# Side-chain changes in a nanobody against a cupin domain-containing protein

The target was a cupin domain-containing protein from Actinomycetota.

Target sequence: MHHLNVAACEFEYDDSDPAGYRCGVVRAGALLAAKETAIKLYEIPPGESLCPYHYEYAEEWLFVIEGEVAVRTPDGEQGVRSGALVCFSAGPDGAHKLTNRSAQPSRVILFSSSREPAIAVYPDSDKIGVWPGDDRDSVMLRRSDGDVPYYDGEV

Starting nanobody (numbered sequentially, not by an antibody scheme): QVQLQESGGGLVQAGGSLRLSCAASGTIPSNNLMGWYRQAPGKEREFVAAIDWFGITKYADSVKGRFTISRDNAKNTVYLQMNSLKPEDTAVYYCAVVVDFDRGTYLKIYWGQGTQVTVSS

Here is the predicted structure of the unmutated complex.
């Protein structure tokens, strides 16, 4: 039986991440050979956010291992602490952004289905990302650039 | 698109050694995870070893002390040195590259086609 101790992980940081989004990651699902689900552990340093505000068309779960995190949703922002478990619904009502507004690192688990096609929408920046399964068709688009009639360009 | 090319599999007697290699090509973001997984007949694919961009390694308990993973970031190549091989190490060994497209949960795993390792008694 393979296992990870979520209380004692070594987190990877990528120096190319922009300021404000610099978090540590452990790709737990990949390390444990998960096939149908995605699980990542994150360390969120003080003042950093994990992702831009977004929603997906899959349920996403948050578990706070240690520390606290501010969770922005359509209903506003709420702080949650170690032991908190949150489910973000598929679709716009599940929009969220996680920010560490405390003075100490926070550590969390994010969990969802590992399915393609995958879609994420980023309301603050007016973007939609689509990952169909074939990288040639993966795209991040400004939503205001789309609204093309179904038969436009067809013969 | 990431493409993976594996080599180094084969037939070896118990107690012997093999070295697997896997070269990744295409546009690959930095800070990726490279690893080896294996699947024996009638069994689920299982984790063997992984190494991150910074050289931090993880191993399955069944291979610790016998297998060593390493990588060459300039060549985008991962290696698995397999020593003290046992018949139960017989499997198809798959190279994998794990890439995050965002910081949420979503990631992509690129798989090699696999290379057969057979350990005879």
């Amino acid at each position: 039986m393979h296992h990870l101790n979520v209380a004692a992980c070594e987190f990877e940081y990528d120096d190319s991440d922009p300021a404000g989004y610099r978090c540590g990651v452990v790709r737990a699902g990949a390390l444990l050979a998960a096939k149908e689900t995605a699980i990542k552990l994150y360390e969120i340093p003080p003042g950093e956010s994990l992702c831009p505000y977004h929603y997906e068309y899959a349920e996403e779960w948050l578990f706070v291992i240690e520390g606290e995190v501010a969770v922005r949703t359509p209903d506003g922002e709420q702080g949650v602490r170690s032991g908190a478990l949150v489910c973000f619904s598929a679709g716009p009502d599940g929009a969220h952004k996680l920010t560490n507004r405390s003075a100490q690192p926070s550590r969390v688990i994010l969990f969802s289905s590992s399915r393609e096609p995958a879609i994420a929408v980023y309301p603050d920046s007016d973007k939609i990302g689509v990952w169909p399964g074939d990288d040639r068709d993966s795209v991040m688009l400004r939503r205001s650039d789309g609204d093309v009639p179904y038969y436009d360009g067809e013969v | 698109q990431v493409q993976l090319q594996e080599s180094g599999g084969g037939l070896v007697q118990a107690g012997g050694s093999l070295r697997l290699s896997c070269a990744a090509s295409g546009t690959i973001p930095s800070n990726n995870l490279m690893g080896w997984y294996r699947q024996a007949p009638g069994k689920e694919r299982e984790f063997v070893a992984a190494i991150d961009w910074f050289g931090i390694t993880k191993y399955a308990d069944s291979v610790k002390g016998r297998f060593t993973i390493s990588r060459d970031n300039a060549k985008n190549t991962v290696y698995l040195q397999m020593n003290s091989l046992k018949p139960e190490d017989t499997a198809v060994y798959y190279c994998a590259v794990v890439v995050d497209f965002d910081r949420g949960t979503y990631l992509k795993i690129y798989w090699g086609q696999g290379t057969q390792v057979t350990v005879s008694s």

All structures and binding effects described here were computed, and none was measured.

1. K108Q+Y110K had a strongly unfavorable predicted effect on binding relative to the starting design, the first reference. In the binder's CDR3, Lys108 had formed a salt bridge with target Glu116, and Tyr110 a hydrogen bond with target Asp135. The mutant could not be placed reliably, so losing these bonds was a plausible cause, but neither change could be singled out.

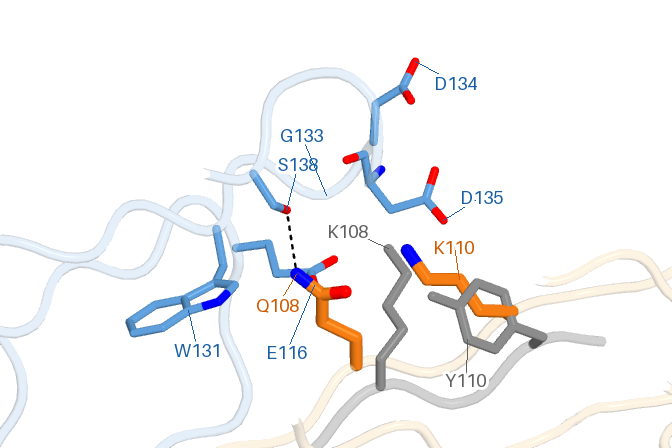
K108Q+Y110K, with old side chains in gray, new ones in orange, and target residues including Glu116, Gly133 and Asp135 in blue. Only one of the repeated predictions is pictured each time, with dashes for its possible hydrogen bonds; a bond that most other predictions lack is treated as absent in the text.

2. Predicted binding by the L33F+Y106T mutant trailed that of the reference. Binder Leu33, in CDR1, had only grazed the target, whereas Tyr106, in CDR3, had hydrogen-bonded to target Glu116 and lain against Ala118 and Trp131. Threonine probably lacked the reach to replace that ring, although the mutant's position was uncertain and L33F may have contributed.

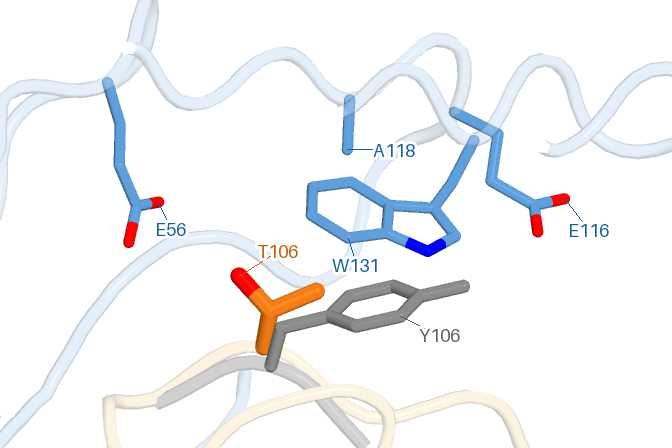
Y106T with target Glu56, Glu116, Ala118 and Trp131.

3. L107Y against the reference was a tie in predicted binding, and the change was not kept. Leu107 in the binder's CDR3 had rested on target Arg27 and Lys40. Tyrosine kept Lys40, exchanged Arg27 for target Ala38 and hydrogen-bonded to the backbone of target Ala30. The site seemed to have room for a ring without rewarding it.

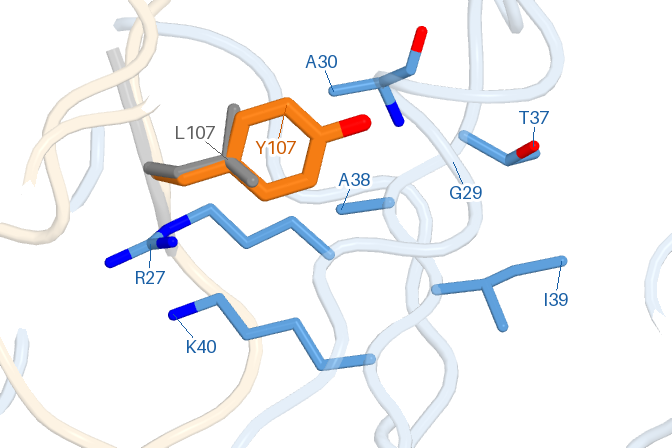
L107Y with target Arg27, Ala30, Ala38 and Lys40.

4. With F101T in place, the target was predicted to be engaged less well than by the reference. Phe101 in the binder's CDR3 had leaned on target Trp131, and no dependable arrangement emerged for the mutant. This single change suggested that a small polar side chain could not replace the broad nonpolar contact between two aromatic residues.

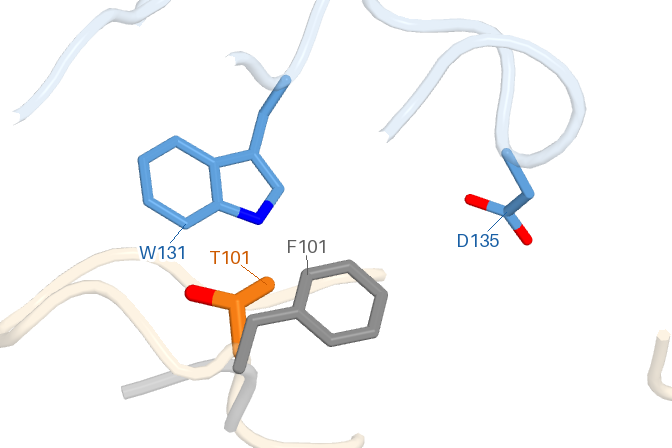
F101T with target Trp131 and Asp135.

5. The computed effect of R103H+L107D on binding was neutral, and the reference stayed. In CDR3, binder Arg103 had formed a salt bridge with target Asp17 while lying near the like charge of target Arg27. Histidine gave up both, and binder Asp107 gained salt bridges with target Arg27 and Lys40. The gains and losses may have cancelled.

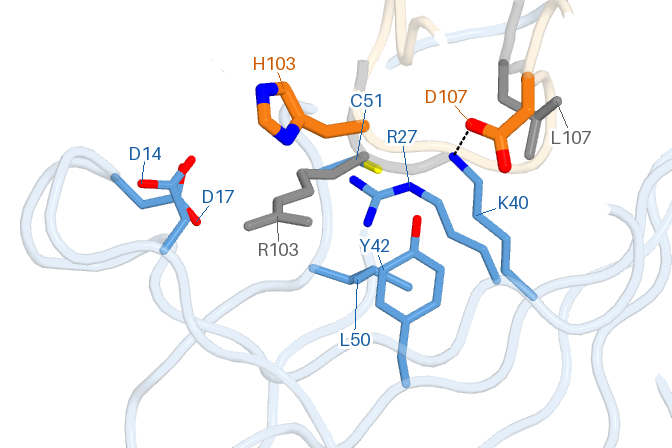
R103H+L107D with target Asp17, Arg27, Lys40 and Tyr42.

6. L33V+Y110K was strongly unfavorable for predicted binding and left the binder without a trustworthy placement. Binder Leu33 had been marginal to the interface, so suspicion fell on losing the contact of binder Tyr110 with target Asp135. Both mutants carrying Y110K fared very poorly despite offering that acid a positive charge, although the change was never tested alone.

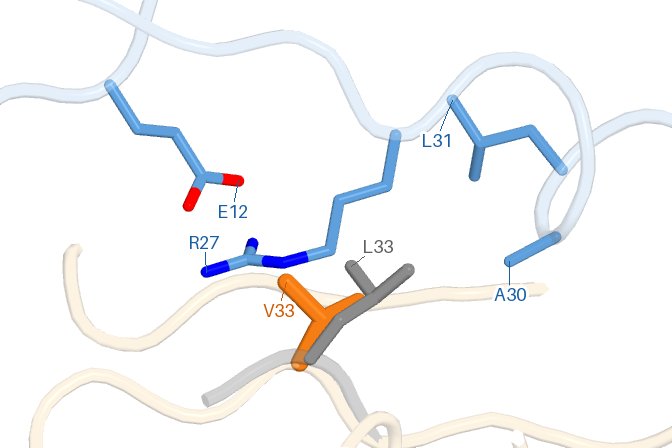
L33V, laid onto the earlier design's pose, with target Glu12, Arg27, Ala30 and Leu31.

7. Modelled binding by the T105E mutant fell far behind that of the reference. Thr105 in the binder's CDR3 had nestled against target strand residues Glu60, Leu110, Phe111 and Ser112, hydrogen-bonding to the serine. The mutant's geometry was unresolved, but glutamate probably brought both excess length and a repelling charge close to Glu60.

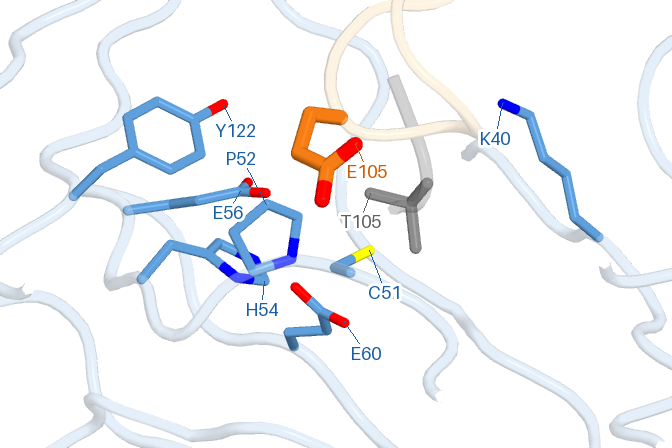
T105E, laid onto the earlier design's pose, with target Lys40, His54, Glu56 and Glu60.

8. L33G+G104V against the reference gave a large predicted binding advantage to the reference. Gly104 in the binder's CDR3 had hydrogen-bonded through its backbone to target Lys40 and Tyr42. Branched valine restricts a backbone and may have disturbed that fit, while glycine at binder position 33 may have loosened CDR1. With no credible complex, both ideas remained conjecture.

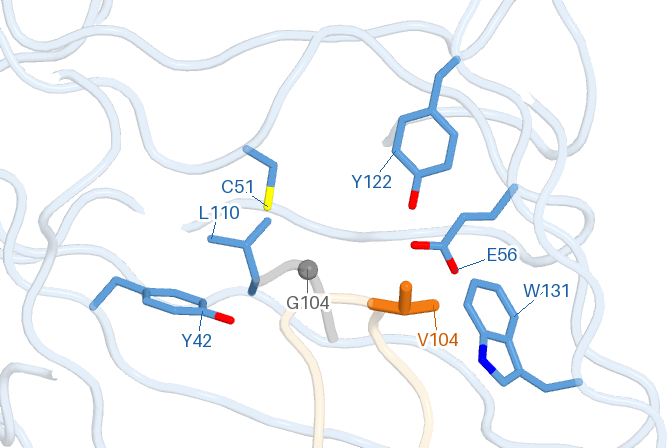
G104V with target Tyr42, Cys51, Glu56 and Leu110.

9. With D52S+T105L in place, the target was predicted to be engaged better, and this mutant became the reference. In CDR2, binder Asp52 had sat against target Glu12, and neutral serine removed that pairing of like charges. Binder Leu105 lost the hydrogen bond to target Ser112 but additionally reached target Ala38 and Lys40. This comparison alone could not divide the credit.

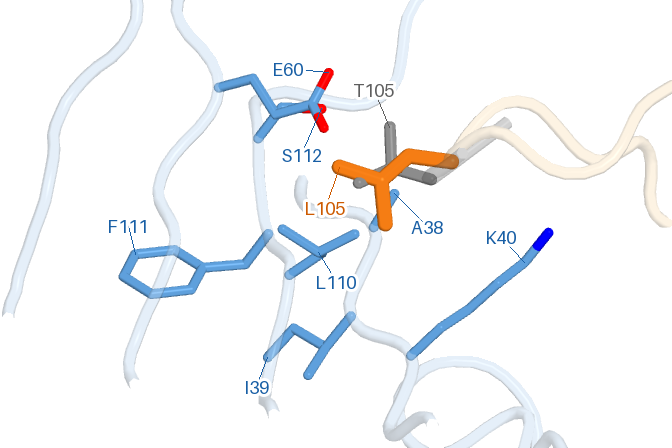
T105L with target Ala38, Lys40, Glu60, Leu110 and Ser112.

10. The predicted effect of A50W+L105Y on binding was severely detrimental. In CDR2, binder Ala50 had only brushed target Leu31, whereas tryptophan lay against both Ala30 and Leu31. Binder Tyr105, however, left the site around target Leu110 for Glu56, Ala120 and Trp131. Its ring was probably too large for that site, although the tryptophan may also have carried a cost.

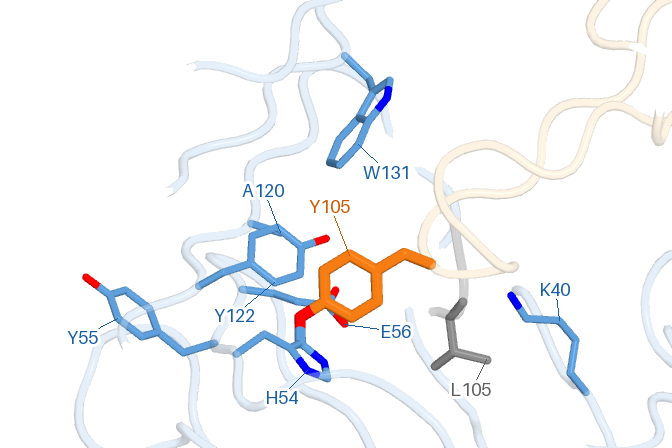
L105Y with target Glu56, Ala120, Tyr122 and Trp131.

11. L105Y+Y106A was strongly unfavorable for computed binding. Binder Tyr105 again lost the contacts that leucine had made, keeping company only with target Trp131. Binder Ala106 made no lasting contact where tyrosine had met target Glu116, Ala118 and Trp131. Two neighboring CDR3 anchors thus appeared to have gone together.

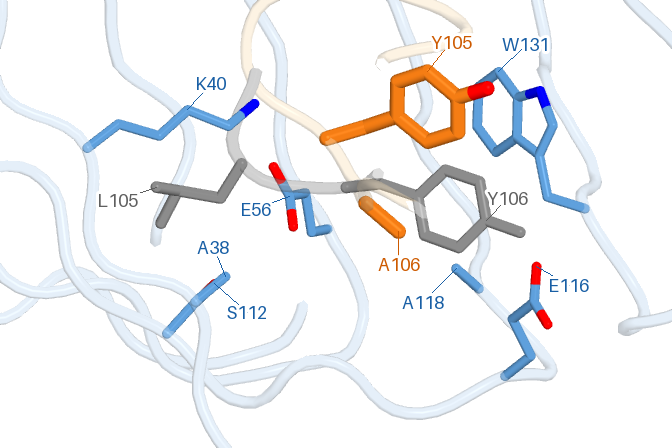
L105Y+Y106A with target Lys40, Ser112, Glu116 and Trp131.

12. Predicted binding by the F101Y+L105D mutant lagged far behind that of the reference. Binder Asp105 gave up leucine's packing and put a negative charge near target Glu60, recalling T105E. Binder Tyr101 only skimmed target Trp131, against which phenylalanine had rested. Repulsion was a likely cause, but the weakened aromatic contact could have added to it.

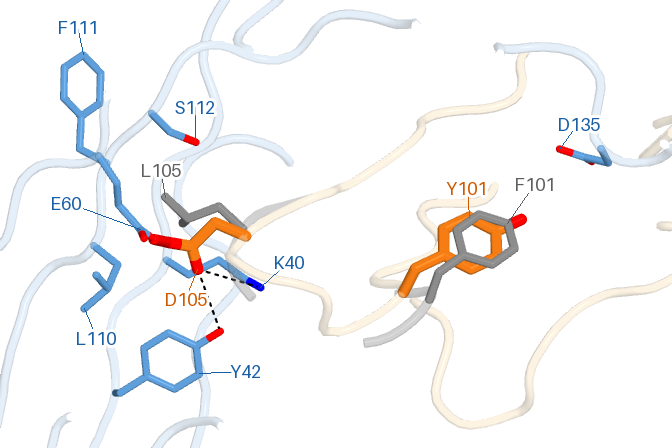
F101Y+L105D with target Lys40, Glu60, Ser112 and Asp135.

13. L105T against the reference gave the predicted binding advantage to the mutant, which became the new reference. The restored binder threonine gave up target Ala38 and Lys40 but recovered its hydrogen bond to target Ser112, suggesting that a compact polar fit outweighed wider nonpolar contact. Only D52S now separated this design from the start, so the gain in mutant 9 was attributable to the serine.

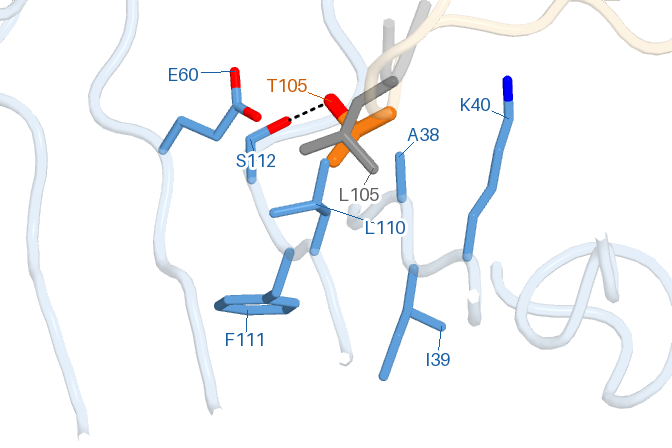
L105T with target Glu60, Leu110, Phe111 and Ser112.

14. With R103I+Y106F in place, modelled engagement of the target was poorer than with the reference. Binder Ile103 lost arginine's salt bridge to target Asp17 and its hydrogen bonds to the target backbone at Tyr21 and Leu50, settling instead on Ala120 and Trp131. Binder Phe106, lacking a hydroxyl, no longer hydrogen-bonded to target Glu116. Either loss of polar bonding could have explained the decline.

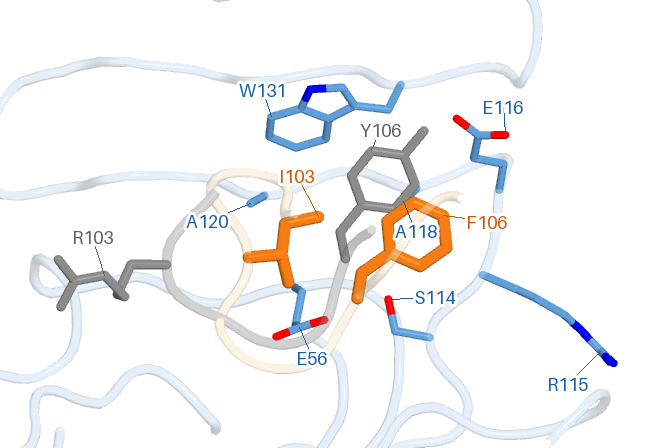
R103I+Y106F, with the old binder laid onto the new pose, beside target Ser114, Glu116, Ala120 and Trp131.

15. The effect of F101M+G104W on predicted binding was detrimental. Binder Met101 still touched target Trp131. Binder Trp104 reached target residues including His54, Glu60, Phe88 and His96, but lacked glycine's backbone hydrogen bonds to target Lys40 and Tyr42. Neighboring binder Arg103 also lost its bond to the backbone of target Leu50. The added bulk may have displaced the loop, although the methionine's share was unknown.

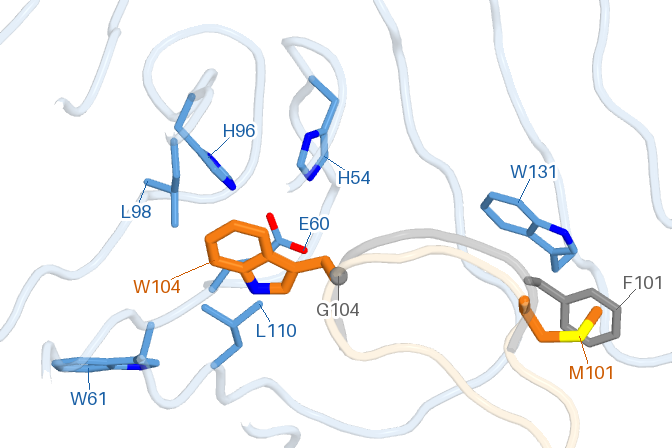
F101M+G104W with target His54, Glu60, His96 and Trp131.

The best design overall was mutant 13, which carried only D52S and was predicted to bind far better than the start: QVQLQESGGGLVQAGGSLRLSCAASGTIPSNNLMGWYRQAPGKEREFVAAISWFGITKYADSVKGRFTISRDNAKNTVYLQMNSLKPEDTAVYYCAVVVDFDRGTYLKIYWGQGTQVTVSS

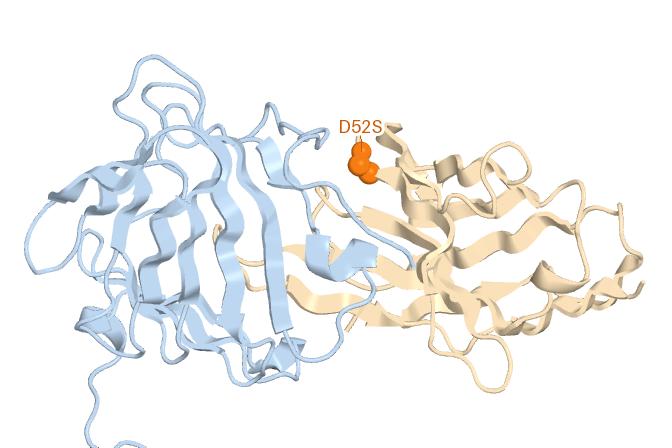
The whole final complex, with the target in pale blue, the binder in pale orange and the D52S side chain as orange spheres.

In an interface modelled with moderate confidence, the predictions favored a small, neutral, polar residue over an acid at binder position 52, where serine finally hydrogen-bonded to target Glu12. CDR3 carried most of the contact. There they favored threonine at 105 beside target Ser112 and phenylalanine at 101 against target Trp131, both supported by single changes.

On the weaker evidence of paired changes, the predictions favored keeping binder Gly104 for its backbone bonds, Tyr106 and Lys108 facing target Glu116, and Tyr110 facing target Asp135. Binder position 107 tolerated varied side chains, while Arg103 was replaced without loss only by histidine alongside L107D. The predictions argued against acids or a large ring at binder position 105, bulk at 104, and trading well-placed polar bonds for extra nonpolar contact.